Interviewer: The target is bacterial PhnG, a phosphonate C-P lyase system protein: MKPDTMASSSMQPGITSRKRWMSVLAYAGSARLAEALARLAPPPSFEHVRPPEVGMVMVRGRADGNGGRFNLGEMTMTRCTVALPDGFIGHGYVTGRDKAHAELAAVFDALLQDPGRNPGLMDSVIIPLEREQLAARRAQNEKTAATRVNFFTMVRGED

The starting design is a 64-residue minibinder: SRRERLERLFAGIAVYWAARKALGLDEEDFDVEVVIRFGDEVYDEETVEEMIEEYEELEEEMEQ

The two are predicted to dock like this:
Amino acid sequence: MKPDTMASSSMQPGITSRKRWMSVLAYAGSARLAEALARLAPPPSFEHVRPPEVGMVMVRGRADGNGGRFNLGEMTMTRCTVALPDGFIGHGYVTGRDKAHAELAAVFDALLQDPGRNPGLMDSVIIPLEREQLAARRAQNEKTAATRVNFFTMVRGED
Amino acid sequence: SRRERLERLFAGIAVYWAARKALGLDEEDFDVEVVIRFGDEVYDEETVEEMIEEYEELEEEMEQ
């Protein structure tokens, strides 16, 4: 199946294509990624540019008036950056503290930038995982939409 | 190089998108600010918007 773009073919991976597979890798289980990597015989070599590191994500709301803010939530996120011998750089960003997951995501992000490897990895790893994740997210969104409150309207006092 | 700079800009943009998606935020949450910290590096909406603009400018220059 060829890409359906007029200006580009599968030979020009853009920021949208990379965003897609990075999102899939972020939601994949680390065991699934480890199994997929092990099937690449020999396993790819790589070096850390940024070793796995746990960081913090803060969500803050803004209120009119004094310009104050309020904390809506916090979570941890782990990042990793790797380099392949041929110069491709991969980034992994995953929720929580799973350093192995972040590293695997970074390795696959780097591998997916190689036009020679991309179609095989898209077909065997990314697309199957994406299908599972979209199905799971659809079910979750249906539950959330049934009970969702429009926070923006409440903050503006329209209710 | 331009390629190296594009990659650094992409990294910041990507972490911001990943964080927003992980939080379940979408276009409906306009009054929400996301701030990401890894060590001494901080990514917020303003910084990421500037990174996106710079990324798009560099990408256009490379496609001449």

Where do they meet?

Designer: The binder's first helix lies across target Ile15, Arg18, Met22, His91 and Tyr93. Its first strand pairs with the target backbone from Met56 to Arg60, and binder Phe38 rests by target Met77 and Arg79. All structures and effects on binding here are computed, not measured.

Interviewer: The start is our first reference. Consider Lys21Asp with Ile36Val. The lysine hydrogen-bonds to target Ser23, and the isoleucine touches target Val57. Does the pair raise, lower, or preserve binding?

Designer: It raises predicted binding, and this design becomes the reference. Asp21 hydrogen-bonds to target Tyr27, while Val36 keeps the Val57 contact. An acid may suit this arginine-rich target, though either change could be responsible.

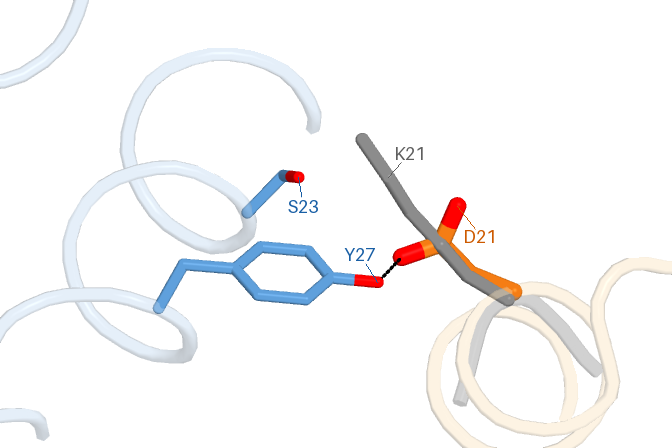
Lys21Asp near target Ser23 and Tyr27, with the old side chain gray, the new one orange and target residues blue. Here and below, any dashes link polar atoms that lie close in one sampled model; the description keeps to bonds found in a majority of the models.

Interviewer: Binder Ala11 and Val15 touch target Tyr93, Glu41 pairs with target Arg50 and Arg79, and Tyr55 meets target Ile15. Are Ala11Ser, Val15Thr, Glu41Ser and Tyr55Phe likely to be harmful?

Designer: Yes, predicted binding falls. Ser11 and Thr15 hydrogen-bond to target Tyr93, but perhaps cannot repay the salt bridges lost at position 41.

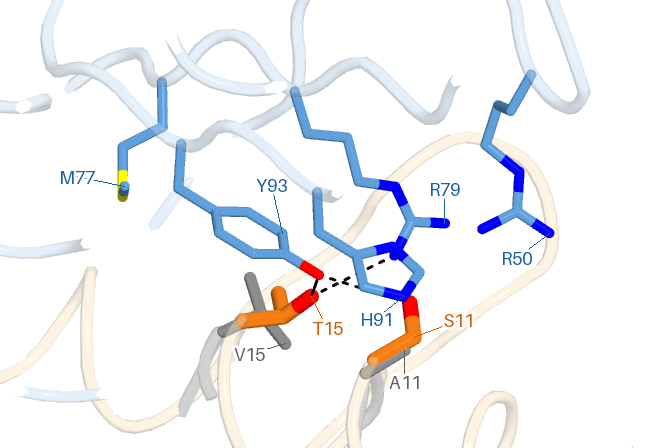
Ala11Ser and Val15Thr near target Arg79, His91 and Tyr93.

Interviewer: Glu59Asp and Glu63Ala replace residues with no stable target contact. Is this design predicted to bind more strongly?

Designer: No, it appears comparable, so the reference stays. Asp59 only grazes target Ser10 and Met11, and Ala63 finds no partner, suggesting both are peripheral.

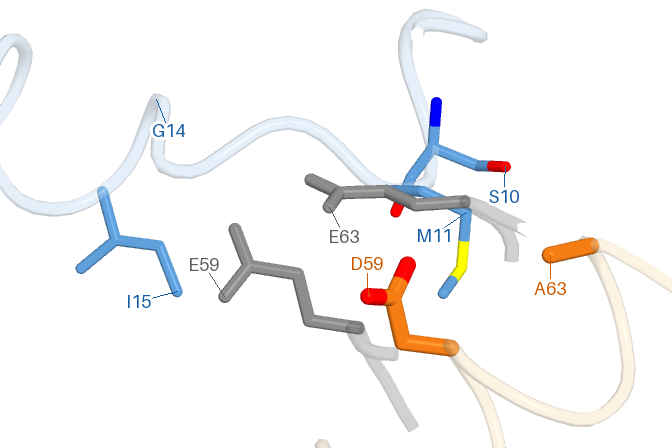
Glu59Asp and Glu63Ala with target Ser10 and Met11.

Interviewer: Binder Glu7 contacts target Arg18, Ile89 and His91, while Ala19 sits against target Val57 and Met77. Identify the impact of Glu7Pro with Ala19Leu.

Designer: Predicted binding strength decreases sharply, and the binder cannot be placed reliably. Proline may disrupt the helix, or leucine may crowd the interface.

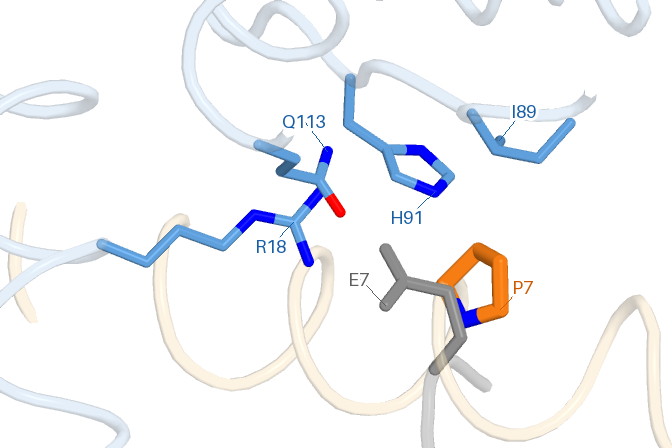
Glu7Pro with target Arg18, Ile89 and His91.

Interviewer: Consider Ala11Gly, Ala14Met, Val35Ile and Glu41Asp. Both alanines contact target Tyr93, the valine pairs with target Met58, and the glutamate with target Arg50 and Arg79. Is binding raised, lowered, or preserved?

Designer: Preserved, in the prediction, so the reference stands. Met14 adds target Lys19, and Ile35 and Asp41 keep their predecessors' partners. However, the binder shifts and Gly11 loses target His91, so gains and losses may cancel.

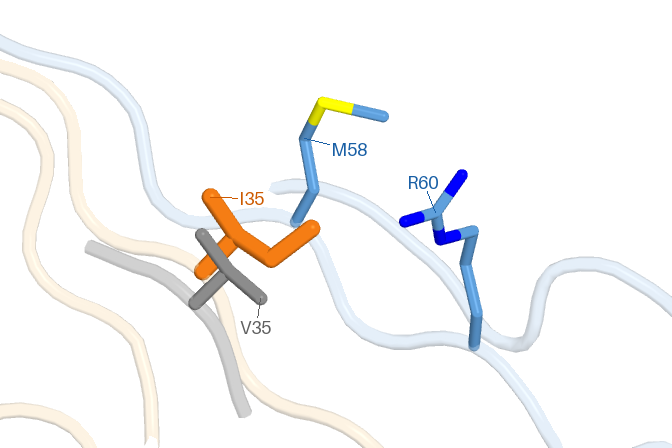
Val35Ile beside target Met58 and Arg60.

Interviewer: Binder Phe10 lies against target Ile15 and Met22, Arg37 pairs with target Met56, Phe38 covers target Gly55 and Arg79, and Met62 is free. Are Phe10Ser, Arg37Met, Phe38Arg and Met62His likely to hurt?

Designer: Yes, predicted binding is far weaker, with no trustworthy placement. Removing both rings and putting a positive charge near target Arg79 are plausible causes.

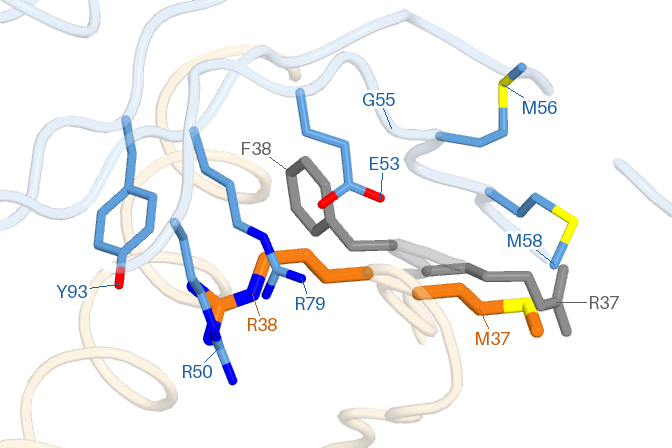
Phe38Arg and Arg37Met laid onto the earlier design's pose, near target Met56 and Arg79.

Interviewer: Take Phe10Glu, Ala14Met, Val15Ala and Glu41Asp. The phenylalanine also touches target Arg18 and His91, the alanine and valine meet target Tyr93, and the glutamate bridges target Arg50 and Arg79. Is stronger binding predicted?

Designer: Yes, it appears stronger, and this becomes the reference. Glu10 forms a salt bridge with target Arg18 and a hydrogen bond with His91, while binder Glu7 switches to target Arg50. Met14 spans target Ile15, Arg18, Met22, His91 and Tyr93. Ala15 keeps target Tyr93, and Asp41 keeps only Arg79. Ala14Met and Glu41Asp also occur in a neutral design, so the combination probably matters.

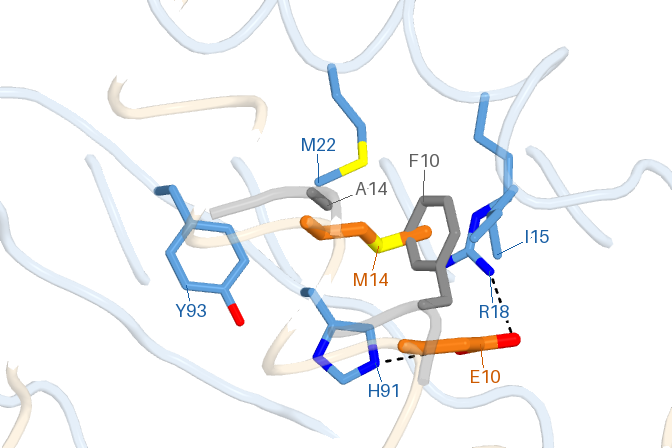
Phe10Glu and Ala14Met among target Arg18, Met22, His91 and Tyr93.

Interviewer: Identify the impact of Ala11Lys, Trp17Phe, Ala22Met and Asp31Glu. The old residues' target partners include Tyr93, Lys19, Met75 and Arg62, respectively.

Designer: Modelled binding strength decreases greatly. Met22 gains packing, but the binder shifts, Phe17 loses contact, and Lys11 approaches target Arg50 and Arg79, which probably repel it.

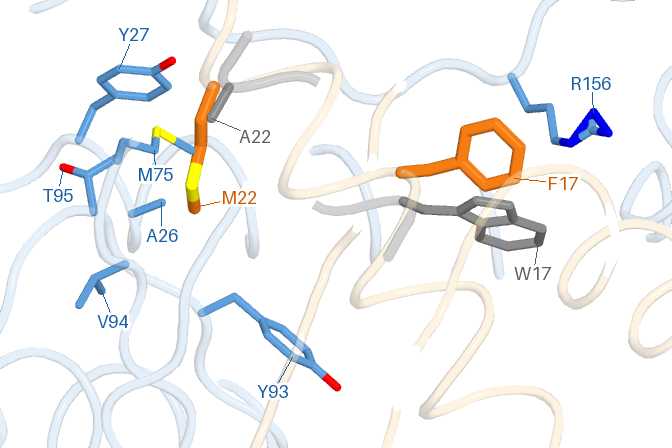
Ala22Met and Trp17Phe with target Tyr27, Met75 and Tyr93.

Interviewer: Consider Asp31His, Glu33Pro, Val34Lys and Phe38Tyr. The acids make backbone bonds to target Arg62 and Arg60, the valine brushes target Met58, and the ring covers target Glu53 to Gly55. Does binding rise, fall, or hold?

Designer: It is predicted to fall steeply. Those backbone bonds vanish, Lys34 pairs with target Met58, and Tyr38 covers less surface. Proline lacks an amide hydrogen, so it may spoil the strand pairing.

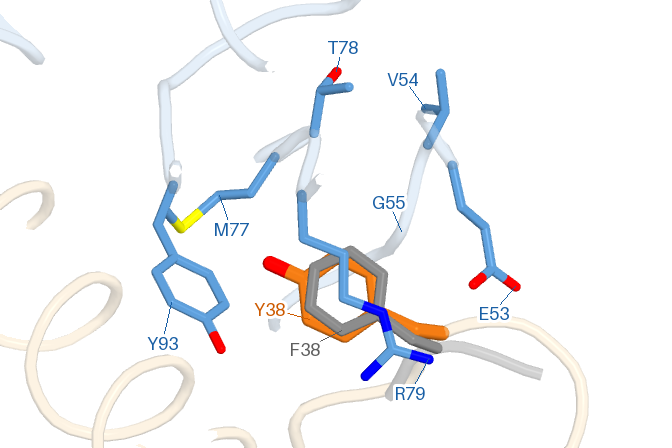
Phe38Tyr against target Gly55, Met77 and Arg79.

Interviewer: Binder Ala18 touches target Met77 and Tyr93, while Glu56 has no partner. Is Ala18Gln with Glu56Arg likely to be harmful?

Designer: No, it is predicted to be neutral, and the reference stays. Gln18 trades target Met77 for a hydrogen bond to the Met22 backbone, perhaps an even exchange. Arg56 remains free.

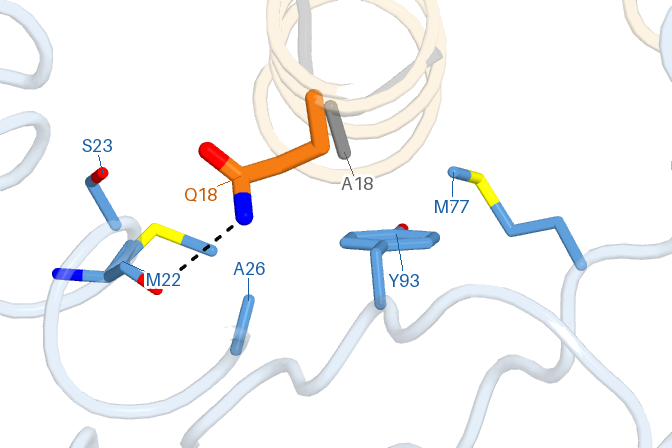
Ala18Gln near target Met22, Met77 and Tyr93.

Interviewer: Glu7Phe, Glu10Val, Val35Asp and Phe38Met replace partners of target Arg50, Arg18, Met58 and Met77, respectively. Is this design predicted to bind more strongly?

Designer: No, it appears weaker. Phe7 finds target Val49 and Ile89, and Asp35 keeps its backbone pairing. Lost salt bridges at positions 7 and 10 and reduced packing by Met38 may outweigh that.

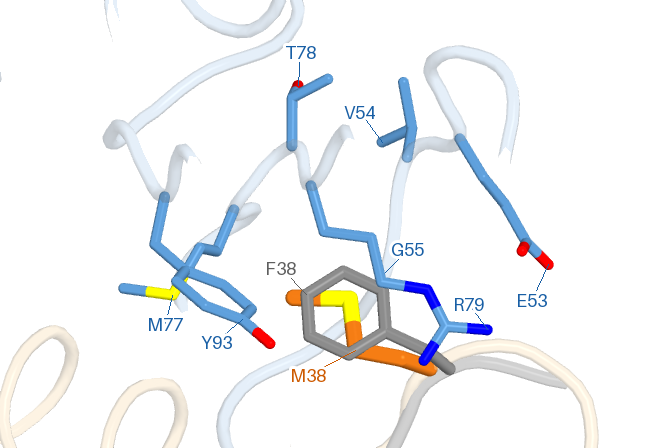
Phe38Met against target Gly55, Met77 and Arg79.

Interviewer: Binder Ala15 rests on target Tyr93, and Tyr55 on target Ile15. Identify the impact of Ala15Ile with Tyr55Phe.

Designer: Computed binding strength decreases. The new isoleucine reaches target Met77 while binder Ala18 loses it, suggesting crowding. Phe55 also largely lets go of target Ile15.

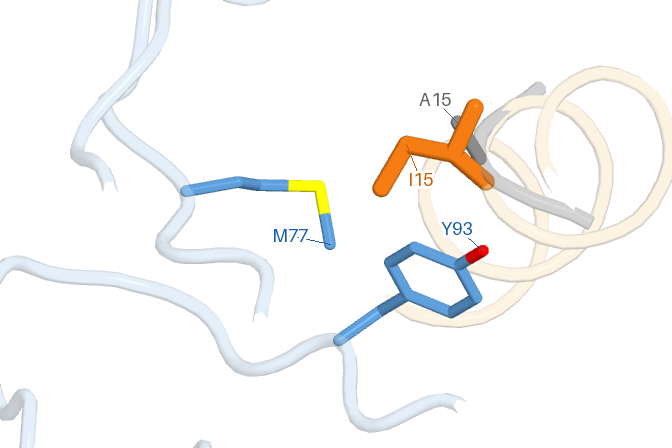
Ala15Ile beside target Met77 and Tyr93.

Interviewer: Consider Asp21Ala, Glu33Asp, Val35Glu and Tyr55Trp. On the target, the aspartate bonds to Ser23 and Tyr27, the glutamate to Arg60 and Arg69, and the valine to Met58, while the tyrosine touches Ile15. Is binding raised, lowered, or preserved?

Designer: Lowered, by prediction. Backbone pairing survives, but the shorter Asp33 makes no salt bridges, and Ala21 and Trp55 lose contact. Any of these losses could contribute.

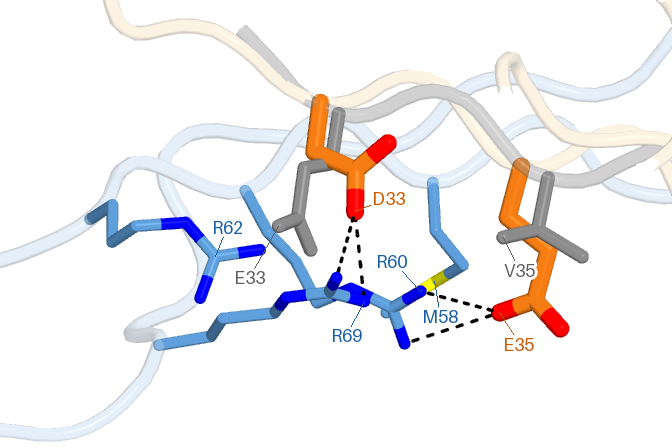
Glu33Asp and Val35Glu near target Met58, Arg60 and Arg69.

Interviewer: Binder Ala19 and Val36 both touch target Val57. Are Ala19Ile and Val36Phe likely to harm binding?

Designer: Yes, the predicted harm is large. Both keep their partners, yet binder Met14 loses target His91 and binder Ala18 loses target Met77. The extra bulk may wedge the helix away.

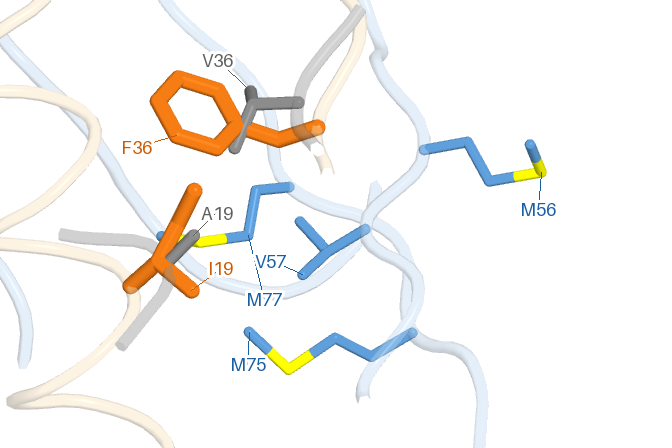
Ala19Ile and Val36Phe near target Val57 and Met77.

Interviewer: Leu23Met, Val36Ile, Phe38Met and Asp41Trp alter residues touching target Val59, Val57, Gly55 and Arg79, respectively. Is stronger binding expected?

Designer: No, it is expected to be much weaker. Met23 keeps its contacts, but Ile36 and Met38 pack less. Trp41 lies against target Arg50 and Arg79, probably a poor substitute for a salt bridge.

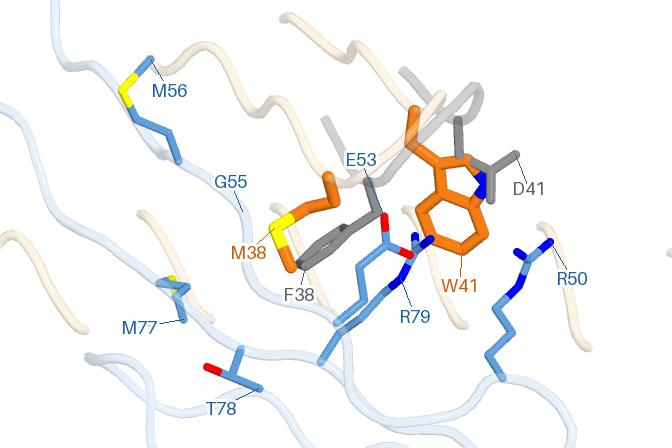
Phe38Met and Asp41Trp near target Arg50, Met77 and Arg79.

Interviewer: Binder Met14 stretches from target Ile15 to Tyr93, Ala15 touches that tyrosine, Asp40 is free, and Asp41 pairs with target Arg79. Identify the impact of Met14Glu, Ala15Ile, Asp40Gly and Asp41Glu.

Designer: Predicted binding strength drops sharply, although Glu41 adds a bridge to target Arg50. Glu14 retains only target Tyr93, suggesting that charge suits this spot poorly, and isoleucine may again crowd position 15.

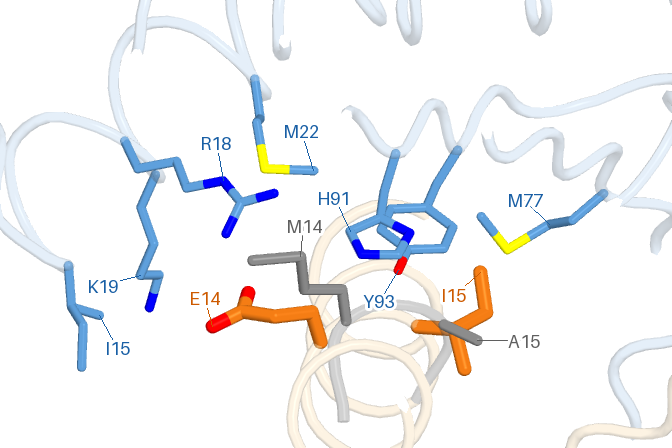
Met14Glu and Ala15Ile among target Met22, Met77 and Tyr93.

Interviewer: Consider Asp21Tyr with Glu63Asp. The aspartate hydrogen-bonds to target Ser23 and Tyr27, and the glutamate now touches target Met11. Does binding rise, fall, or hold?

Designer: It falls in the prediction. Tyr21 leans on the same partners without hydrogen bonds, which may be the cost, while Asp63 only skims the target.

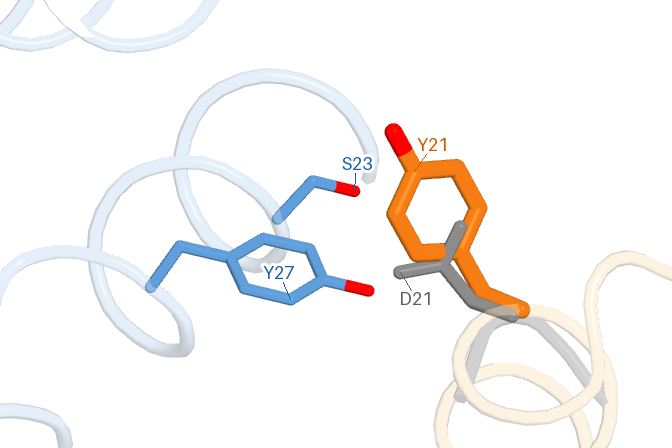
Asp21Tyr beside target Ser23 and Tyr27.

Interviewer: Binder Ala15 and Phe38 both touch target Tyr93, and the ring also covers target Gly55, Met77 and Arg79. Are Ala15Phe and Phe38Asp likely to be harmful?

Designer: Yes, predicted binding is far weaker. Phe15 reaches target Arg79, and Asp38 forms a salt bridge with it, but that seemingly cannot replace the broad packing at position 38.

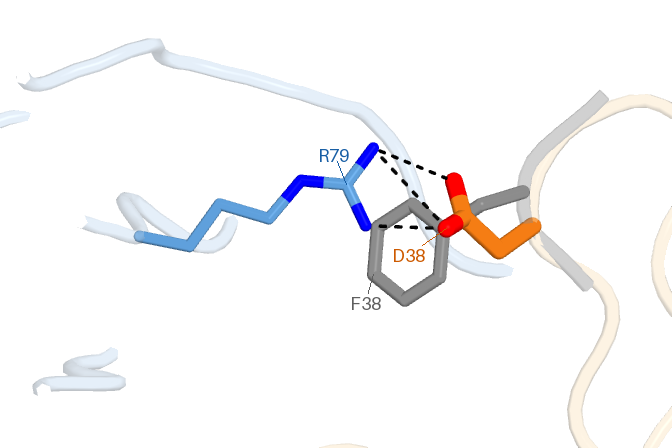
Phe38Asp near target Arg79, with the old binder laid onto the new pose.

Interviewer: Ala11Tyr and Ala15Gln replace alanines that contact target Tyr93. Is this design predicted to bind more strongly?

Designer: No, it appears far weaker. Both new residues hydrogen-bond to target Arg79, but binder Glu7 loses target Arg50 and His91, and Glu10 loses its bond to that histidine. Large side chains here may keep the helix from settling.

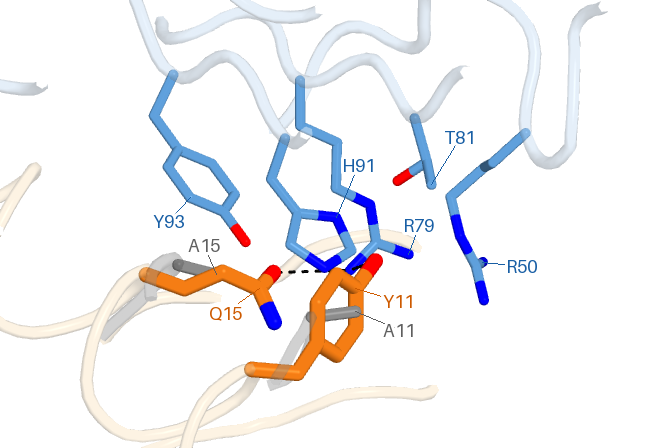
Ala11Tyr and Ala15Gln near target Arg50, Arg79, His91 and Tyr93.

Interviewer: Which design comes out best?

Designer: The one carrying Phe10Glu, Ala14Met, Val15Ala, Lys21Asp, Ile36Val and Glu41Asp, predicted to bind far better than the start: SRRERLERLEAGIMAYWAARDALGLDEEDFDVEVVVRFGDDVYDEETVEEMIEEYEELEEEMEQ

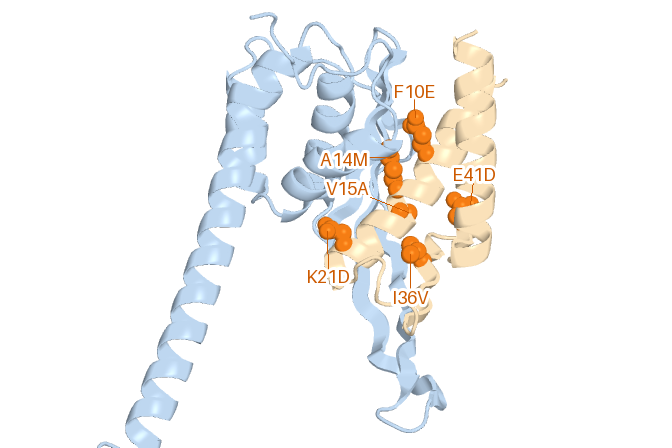
The final complex, with the target pale blue, the binder pale orange and side chains that differ from the start as orange spheres.

Interviewer: What does this target want from a binder?

Designer: The changes come in groups, so individual preferences are inferences. The predictions favor a close-fitting helix, with alanines at binder positions 11, 15 and 19, methionine at 14 between target Met22 and Tyr93, and tryptophan at 17. Beside it they favor an intact paired strand, with a compact valine at 36 and phenylalanine at 38.

Around that core they favor acids: binder positions 7, 10, 33 and 41 face target Arg50, Arg18, Arg60 and Arg79, respectively, and binder Asp21 supplies hydrogen bonds. They disfavor proline in the helix or strand, positive charge near the target's arginines, replacing Phe38, and bulk at positions 11, 15 and 19, even when it adds contacts.